# A nanobody against a Rhodospirillales thioredoxin family protein

Let's begin with a tryptophan. It sits in a loop just ahead of a helix on our target, a thioredoxin family protein from Rhodospirillales, and that loop and helix offer our nanobody a largely hydrophobic surface. Every structure and binding outcome here is a computed prediction, with no experiment behind it.

Target sequence: GGGSAAGSQAAPRAAPASSAPAGAAETTPWEPYSRQKFEALRAEGRPVFLNFTAAWCITCLVNEQVALNRPDVAAAFRTGDVTYLKGDWTNQDAEITAKLEEFGRSGVPLYVFYPAGRDSQPVVLPQLLTVDIVLGGIGAG

Starting nanobody: DVQLQESGGGLVQAGGSLRLSCAASGSIRRFFVMGWWRQAPGKEREFVARILVGEDTLLADSVKGRFTISIDSAENTLALQMNRLKPEDTAVYYCFAANGAIYWGQGTQVTVSS

Computed backbone of the complex, before any changes:
Amino acid sequence: GGGSAAGSQAAPRAAPASSAPAGAAETTPWEPYSRQKFEALRAEGRPVFLNFTAAWCITCLVNEQVALNRPDVAAAFRTGDVTYLKGDWTNQDAEITAKLEEFGRSGVPLYVFYPAGRDSQPVVLPQLLTVDIVLGGIGAG
Amino acid sequence: DVQLQESGGGLVQAGGSLRLSCAASGSIRRFFVMGWWRQAPGKEREFVARILVGEDTLLADSVKGRFTISIDSAENTLALQMNRLKPEDTAVYYCFAANGAIYWGQGTQVTVSS
């Protein structure tokens, strides 16, 4: 179950963005995860990157700093028209819990890329991220 | 290699205060995040607080308003000020720090008697 909120490896292991900020080297723009938003994007065949995280998840914080928020990743998401959904599991939100369980997970982090296409197979990324791992996972690298 | 050492734990009556410190080998400025987790006997580890390099802080709801996390650059330490302690705060408190890898201290016992 949800015994350890930090997942199996403790060590190694929060508005919708209206638009990407203009003209600045920024964090990678994201929107809050919801089942409704995710299902709409899938029905449209839009590529989607899911980042399930929590404020207490140290690995999640490290992965955002060293990979997800790097300019190369932000650029790849823009080029690929990837919608980046971030799910905040700090308080074990039920919709996020259900999505984690779909992938056999009882904790965070979880990173999933859905390529374009309504019937595309999800790609589950490793729990420890680098820029190259993210770029490779989304087919940009 | 990174070594983290907690101090300041002990026995205190409910309503009392303790200040935990975490010293790091080398400069604390090399970490982008530091913080505290705790584990009570027979329970899973529980997030307490973390502080980012820009001094943005986050505390668990259960300790918000009672605990304060800070960095003392002059002493090269992370601190956790714990006020209005309750028996349910009894746990081993672990310091962590991260800079691409995650480092943990050995823990310090805090016991709050009723």

We number each chain sequentially, without an antibody scheme. Our tryptophan is target W56, and the binder's framework residues W37 and F47 rest against it. Binder L58, in CDR2, meets target A55 next door. Along the target helix, I58 lies against the binder's F96, I102 and W104, while L61, V62 and Q65 meet F32 of CDR1.

Substitutions are always in the binder, and each design is compared with the best so far, which we call the parent.

## F32L+V53K+N99T

F32L+V53K+N99T likely favors complex formation, and it becomes the parent. The pose shifts, and the smaller leucine at 32 keeps target V62 and Q65 but lets go of L61. Binder positions 53 and 99 previously had no steady contact; now K53 grazes target Q65, and T99 grazes V62 and V66. Wider coverage of the helix may help, but we cannot credit any one substitution.

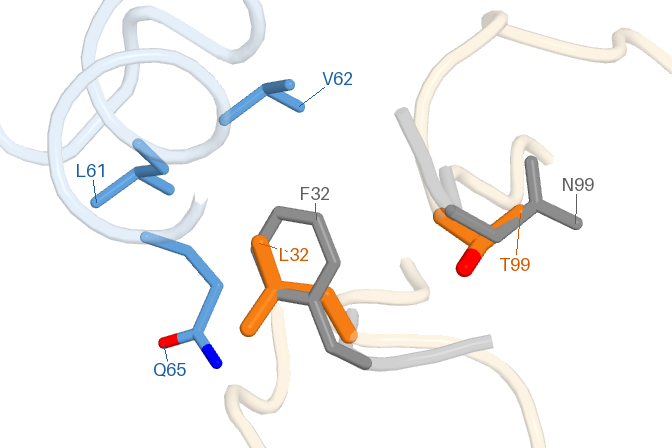
F32L and N99T near target L61, V62 and Q65, with old side chains gray, new ones orange and target residues blue. Each close-up shows one of several predicted models, with close polar atoms joined by dashes; a bond that most other predictions lack is treated as absent in the text.

## F96Y+A98V+I102V

Against the parent, F96Y+A98V+I102V is predicted to be far worse, with no reliable pose. All three CDR3 positions border target I58 in the parent, A98 only lightly. Adding a hydroxyl, enlarging one side chain and shortening another plausibly spoils the fit around that isoleucine.

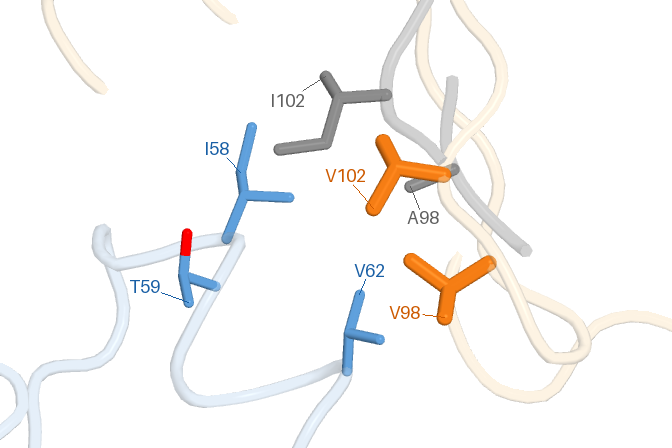
I102V and A98V with target I58, T59 and V62.

## D56E

With D56E, the modelled complex forms about as readily as before, so we keep the parent. Neither acid makes steady contact with the target from this CDR2 position, which may be why the extra length matters little. The pose does move, bringing binder L32 against target L61.

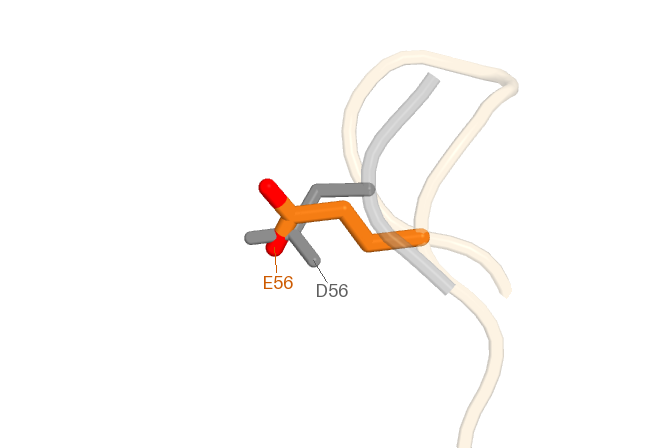
D56E, with no target residue close enough to draw.

## L32P+K53H+F96V

In this binder, L32P+K53H+F96V sharply reduces predicted binding, and no convincing complex emerges. In the parent, these positions meet target V62, Q65 and I58. Proline could distort CDR1, histidine has less reach than lysine, and valine offers I58 much less surface than phenylalanine.

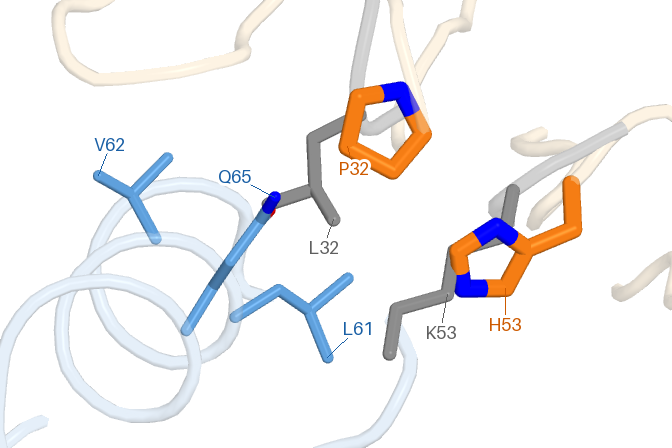
L32P and K53H with target L61, V62 and Q65.

## F96L+A98S+G100S

Computationally, F96L+A98S+G100S appears to compromise binding, leaving the pose uncertain. Leucine stays hydrophobic but gives up the ring that lay on target I58. The serines replace residues that brushed target V62, and their hydroxyls may find little to pair with there.

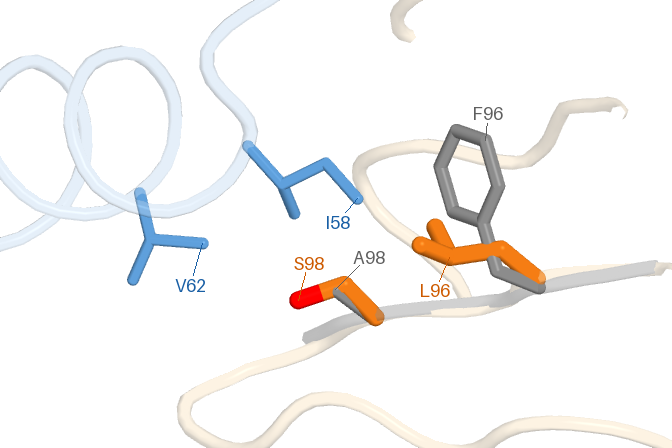
F96L and A98S with target I58 and V62.

## L52I+F96S+G100A

With L52I+F96S+G100A in place, the binder is predicted to underperform the parent and has no dependable pose. The parent's L52 and G100 only skim target L61 and V62. Trading the ring on target I58 for a small polar serine is the most drastic change, although its effect is not isolated.

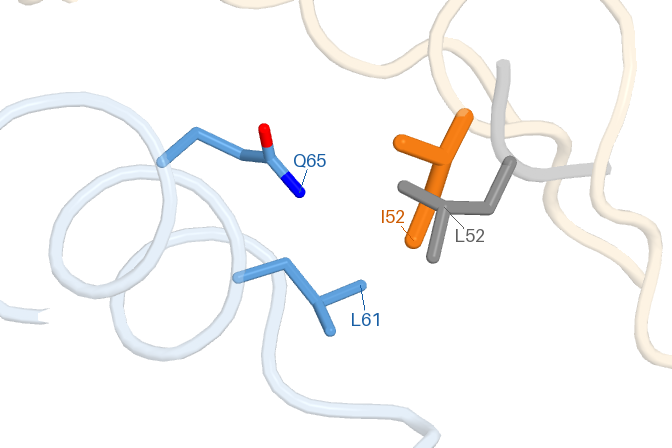
L52I with target L61 and Q65.

## L32F+F96H+A98E

L32F+F96H+A98E likely disfavors complex formation strongly, and the binder's placement becomes unclear. Phenylalanine at 32 made good contacts in the starting design, so suspicion falls more on the other two. They bring a polar ring and a negative charge to positions beside hydrophobic target I58.

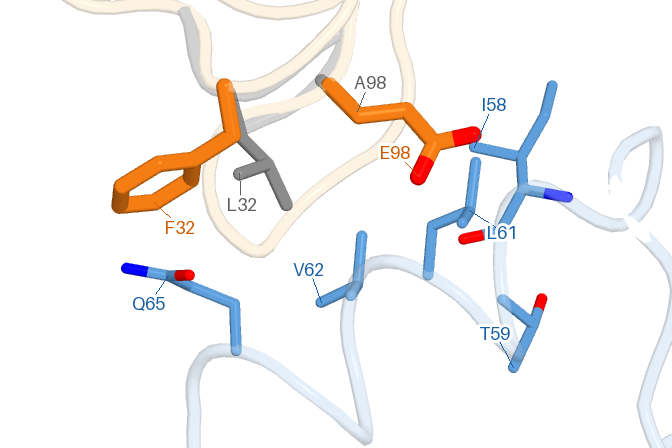
L32F and A98E with target I58, T59, L61, V62 and Q65.

## L32G+F96N+A98S

Next to the parent, L32G+F96N+A98S comes out far worse in prediction, without a settled pose. Glycine removes the side chain that lay on target V62 and Q65, while asparagine and serine make the surface facing target I58 polar. Both patches probably suffer.

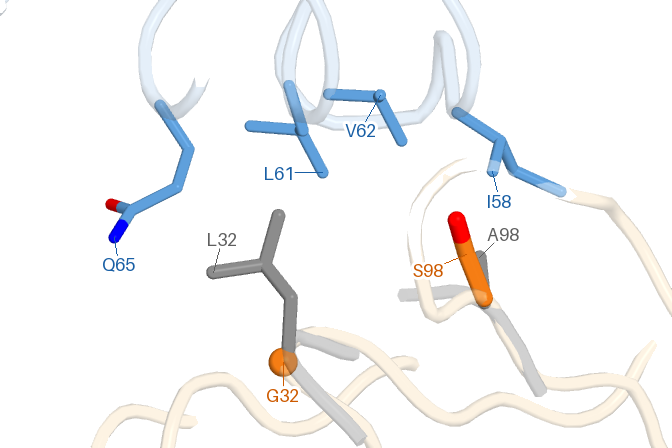
L32G and A98S with target I58, L61, V62 and Q65.

## L32N

On introducing L32N, the modelled complex forms far less readily, and no credible pose remains. Here we can assign the effect to one position. Asparagine is close to leucine in size but polar, so the contact with target V62 and Q65 seems to need a hydrophobic side chain, as both leucine and phenylalanine provide.

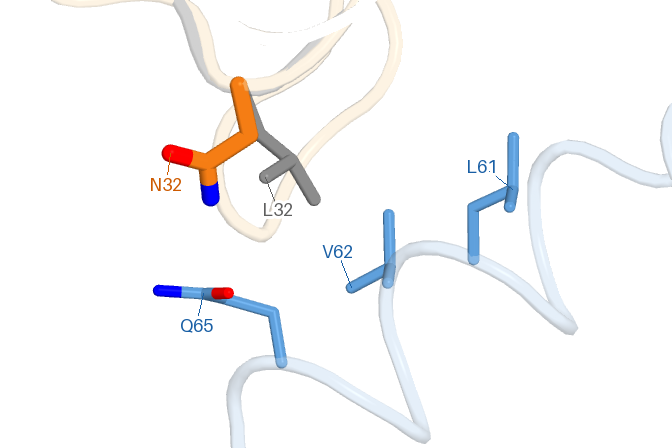
L32N with target L61, V62 and Q65.

## L32F+T99V+I102V

L32F+T99V+I102V greatly reduces this binder's predicted binding, and the pose is again unresolved. Notice that F96 is intact and all three new residues are hydrophobic. Valine at 102 may fall short of target I58, or the changes facing target V62 may fit poorly; the parent's contacts do not settle it.

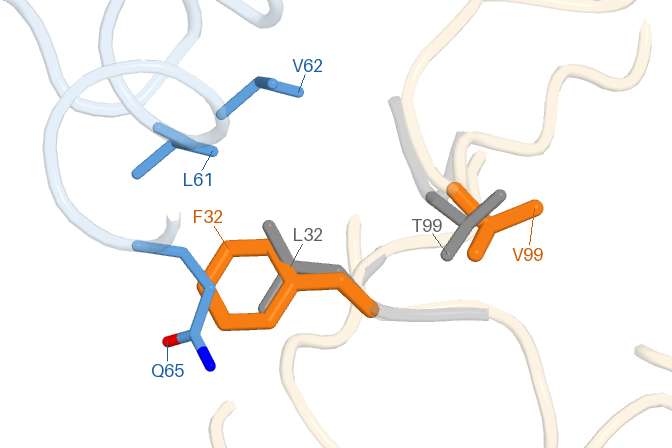
L32F and T99V with target L61, V62 and Q65.

## F96K+T99R+G100L

By prediction, F96K+T99R+G100L appears to compromise binding severely, yielding no trustworthy pose. Lysine replaces the ring on target I58, arginine replaces a light contact with target V62 and V66, and leucine adds bulk near V62. Two positive charges facing a hydrophobic helix could be costly, but the three effects are entangled.

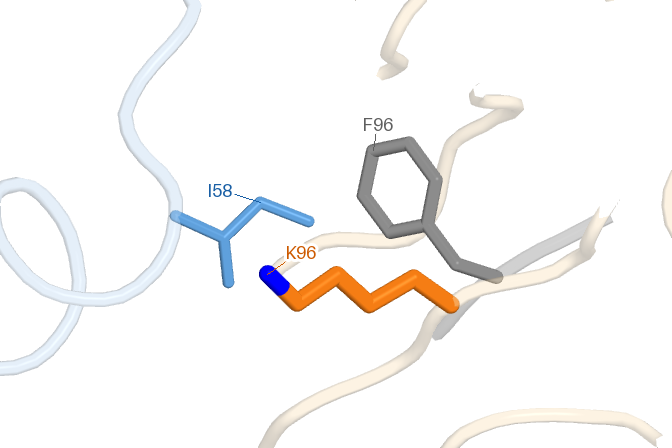
F96K with target I58.

## L32G+L58W+G100N

Carrying L32G+L58W+G100N, the binder falls short of the parent in prediction, with no well-defined pose. Target V62 loses its leucine partner, and a polar amide replaces the glycine beside it. That could mask whatever tryptophan does at binder position 58, where leucine met target A55.

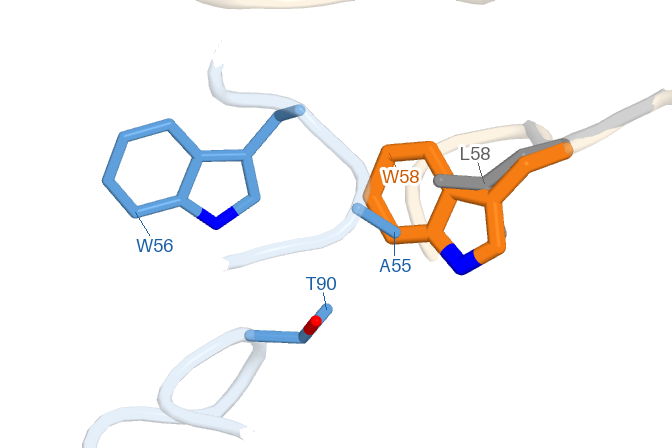
L58W with target A55, W56 and T90.

## G54N+D56E+L58Y

G54N+D56E+L58Y likely favors complex formation, and we adopt it as the parent. Binder positions 54 and 56 have no steady target contact before or after. Y58 keeps leucine's contact with target A55 and also reaches T90 in another loop, and as the pose shifts, binder R50 settles against target L61. The tyrosine's reach is an attractive explanation, especially as D56E alone was neutral, but it is not separated from G54N.

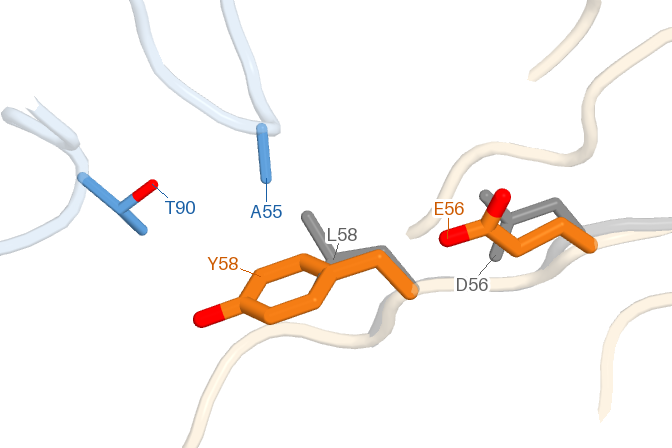
L58Y and D56E with target A55 and T90.

## A101V

Compared with this new parent, A101V is predicted to be worse, so we leave it behind. The pose shifts, yet neither alanine nor valine holds a steady target contact from this CDR3 position. The contacts do not explain the loss.

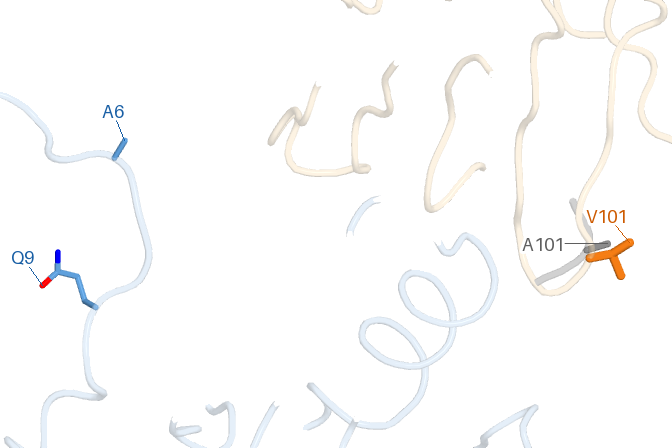
A101V with target A6 and Q9.

## R50F

Once R50F is made, the modelled complex forms far less readily and has no reliable pose. In the parent, this CDR2 arginine hydrogen-bonds to the backbone of target A55 and lies against target L61. Phenylalanine offers hydrophobic surface but cannot donate that bond, which suggests the polar anchor matters.

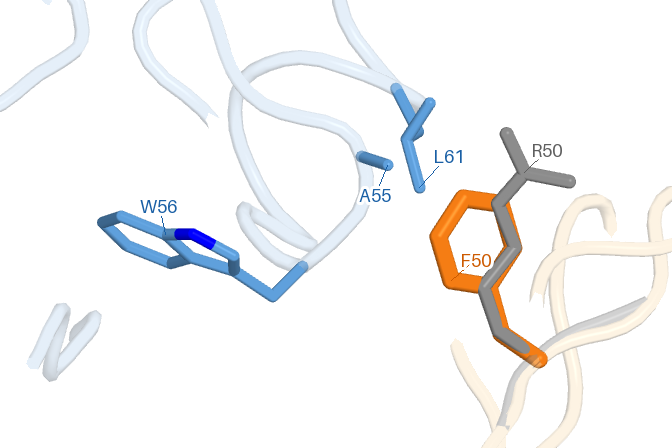
R50F with target A55, W56 and L61.

## G100L

In this binder, G100L greatly boosts predicted binding, giving us a new parent. Glycine only brushed target V62; leucine, in a shifted pose, lightly touches both V62 and V66. A hydrophobic side chain suits those valines, though such light contacts may not explain the whole gain. We saw G100L fare badly alongside F96K and T99R, so a poor combination can hide a useful substitution.

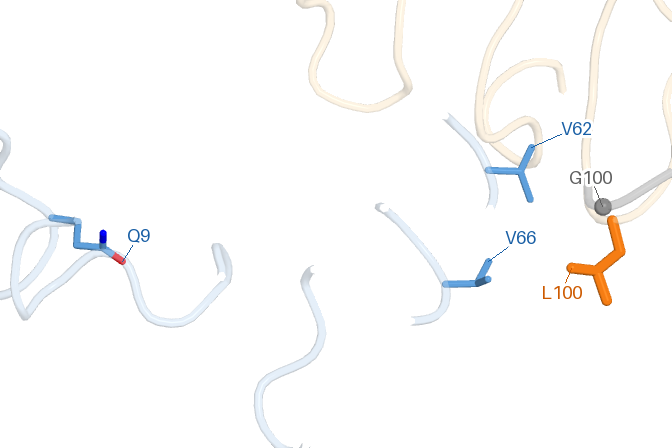
G100L with target Q9, V62 and V66.

## A101V

With L100 now next door, A101V appears neutral for predicted binding, and the parent stays. Again the pose moves, and neither side chain steadily touches the target. The same substitution was unfavorable earlier, so its effect seems to depend on context.

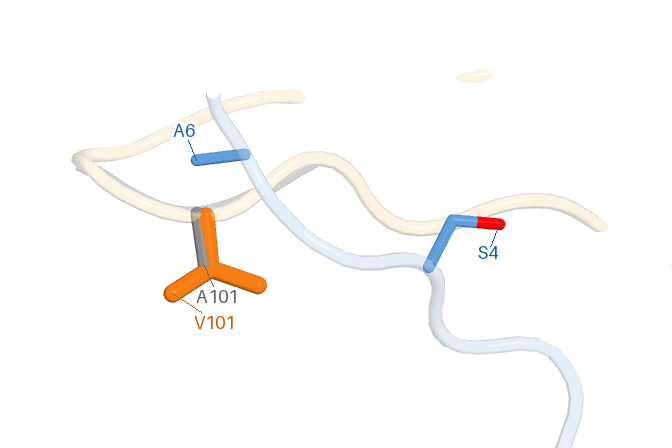
A101V with target S4 and A6.

## The resulting design

Our best design carries F32L+V53K+G54N+D56E+L58Y+N99T+G100L. It is predicted to bind far better than the starting nanobody, with a confidently modelled interface.

Final sequence: DVQLQESGGGLVQAGGSLRLSCAASGSIRRFLVMGWWRQAPGKEREFVARILKNEETYLADSVKGRFTISIDSAENTLALQMNRLKPEDTAVYYCFAATLAIYWGQGTQVTVSS

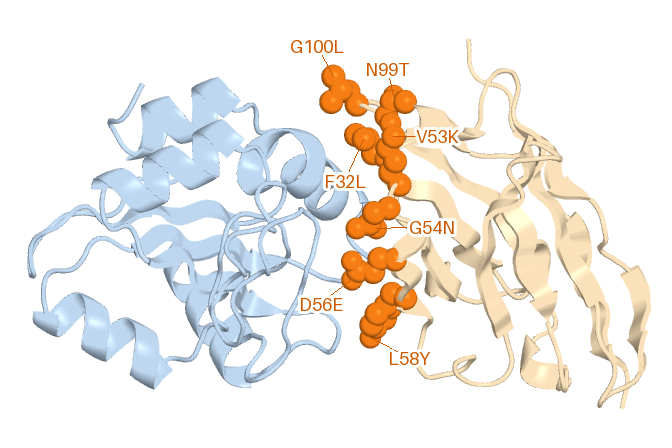
The whole final complex, with the target pale blue, the binder pale orange and side chains that differ from the start as orange spheres.

## What this target wants

The predictions favor surrounding target I58 with large hydrophobic side chains, here binder F96, I102 and W104. Every design that replaces F96 fares worse, although each also changes other positions.

Further along the helix, they favor leucine at binder 100, near target V62 and V66, and a hydrophobic residue at binder 32. In the final complex, L32 lies against target Q65 and also hydrogen-bonds to it through its own backbone.

On the loop side, binder F47 rests on our tryptophan, target W56, and Y58 spans target A55 and T90. Binder R50 supplies a hydrogen bond to the A55 backbone and shares target L61 with binder L52.

The clearest things to avoid are asparagine at binder 32 and phenylalanine in place of R50. Combinations that put polar or charged residues at binder 96 or 98 also do poorly, and valine at 101 offers no gain. What the predictions favor overall is a close hydrophobic fit along the helix, with an arginine anchoring the neighboring loop.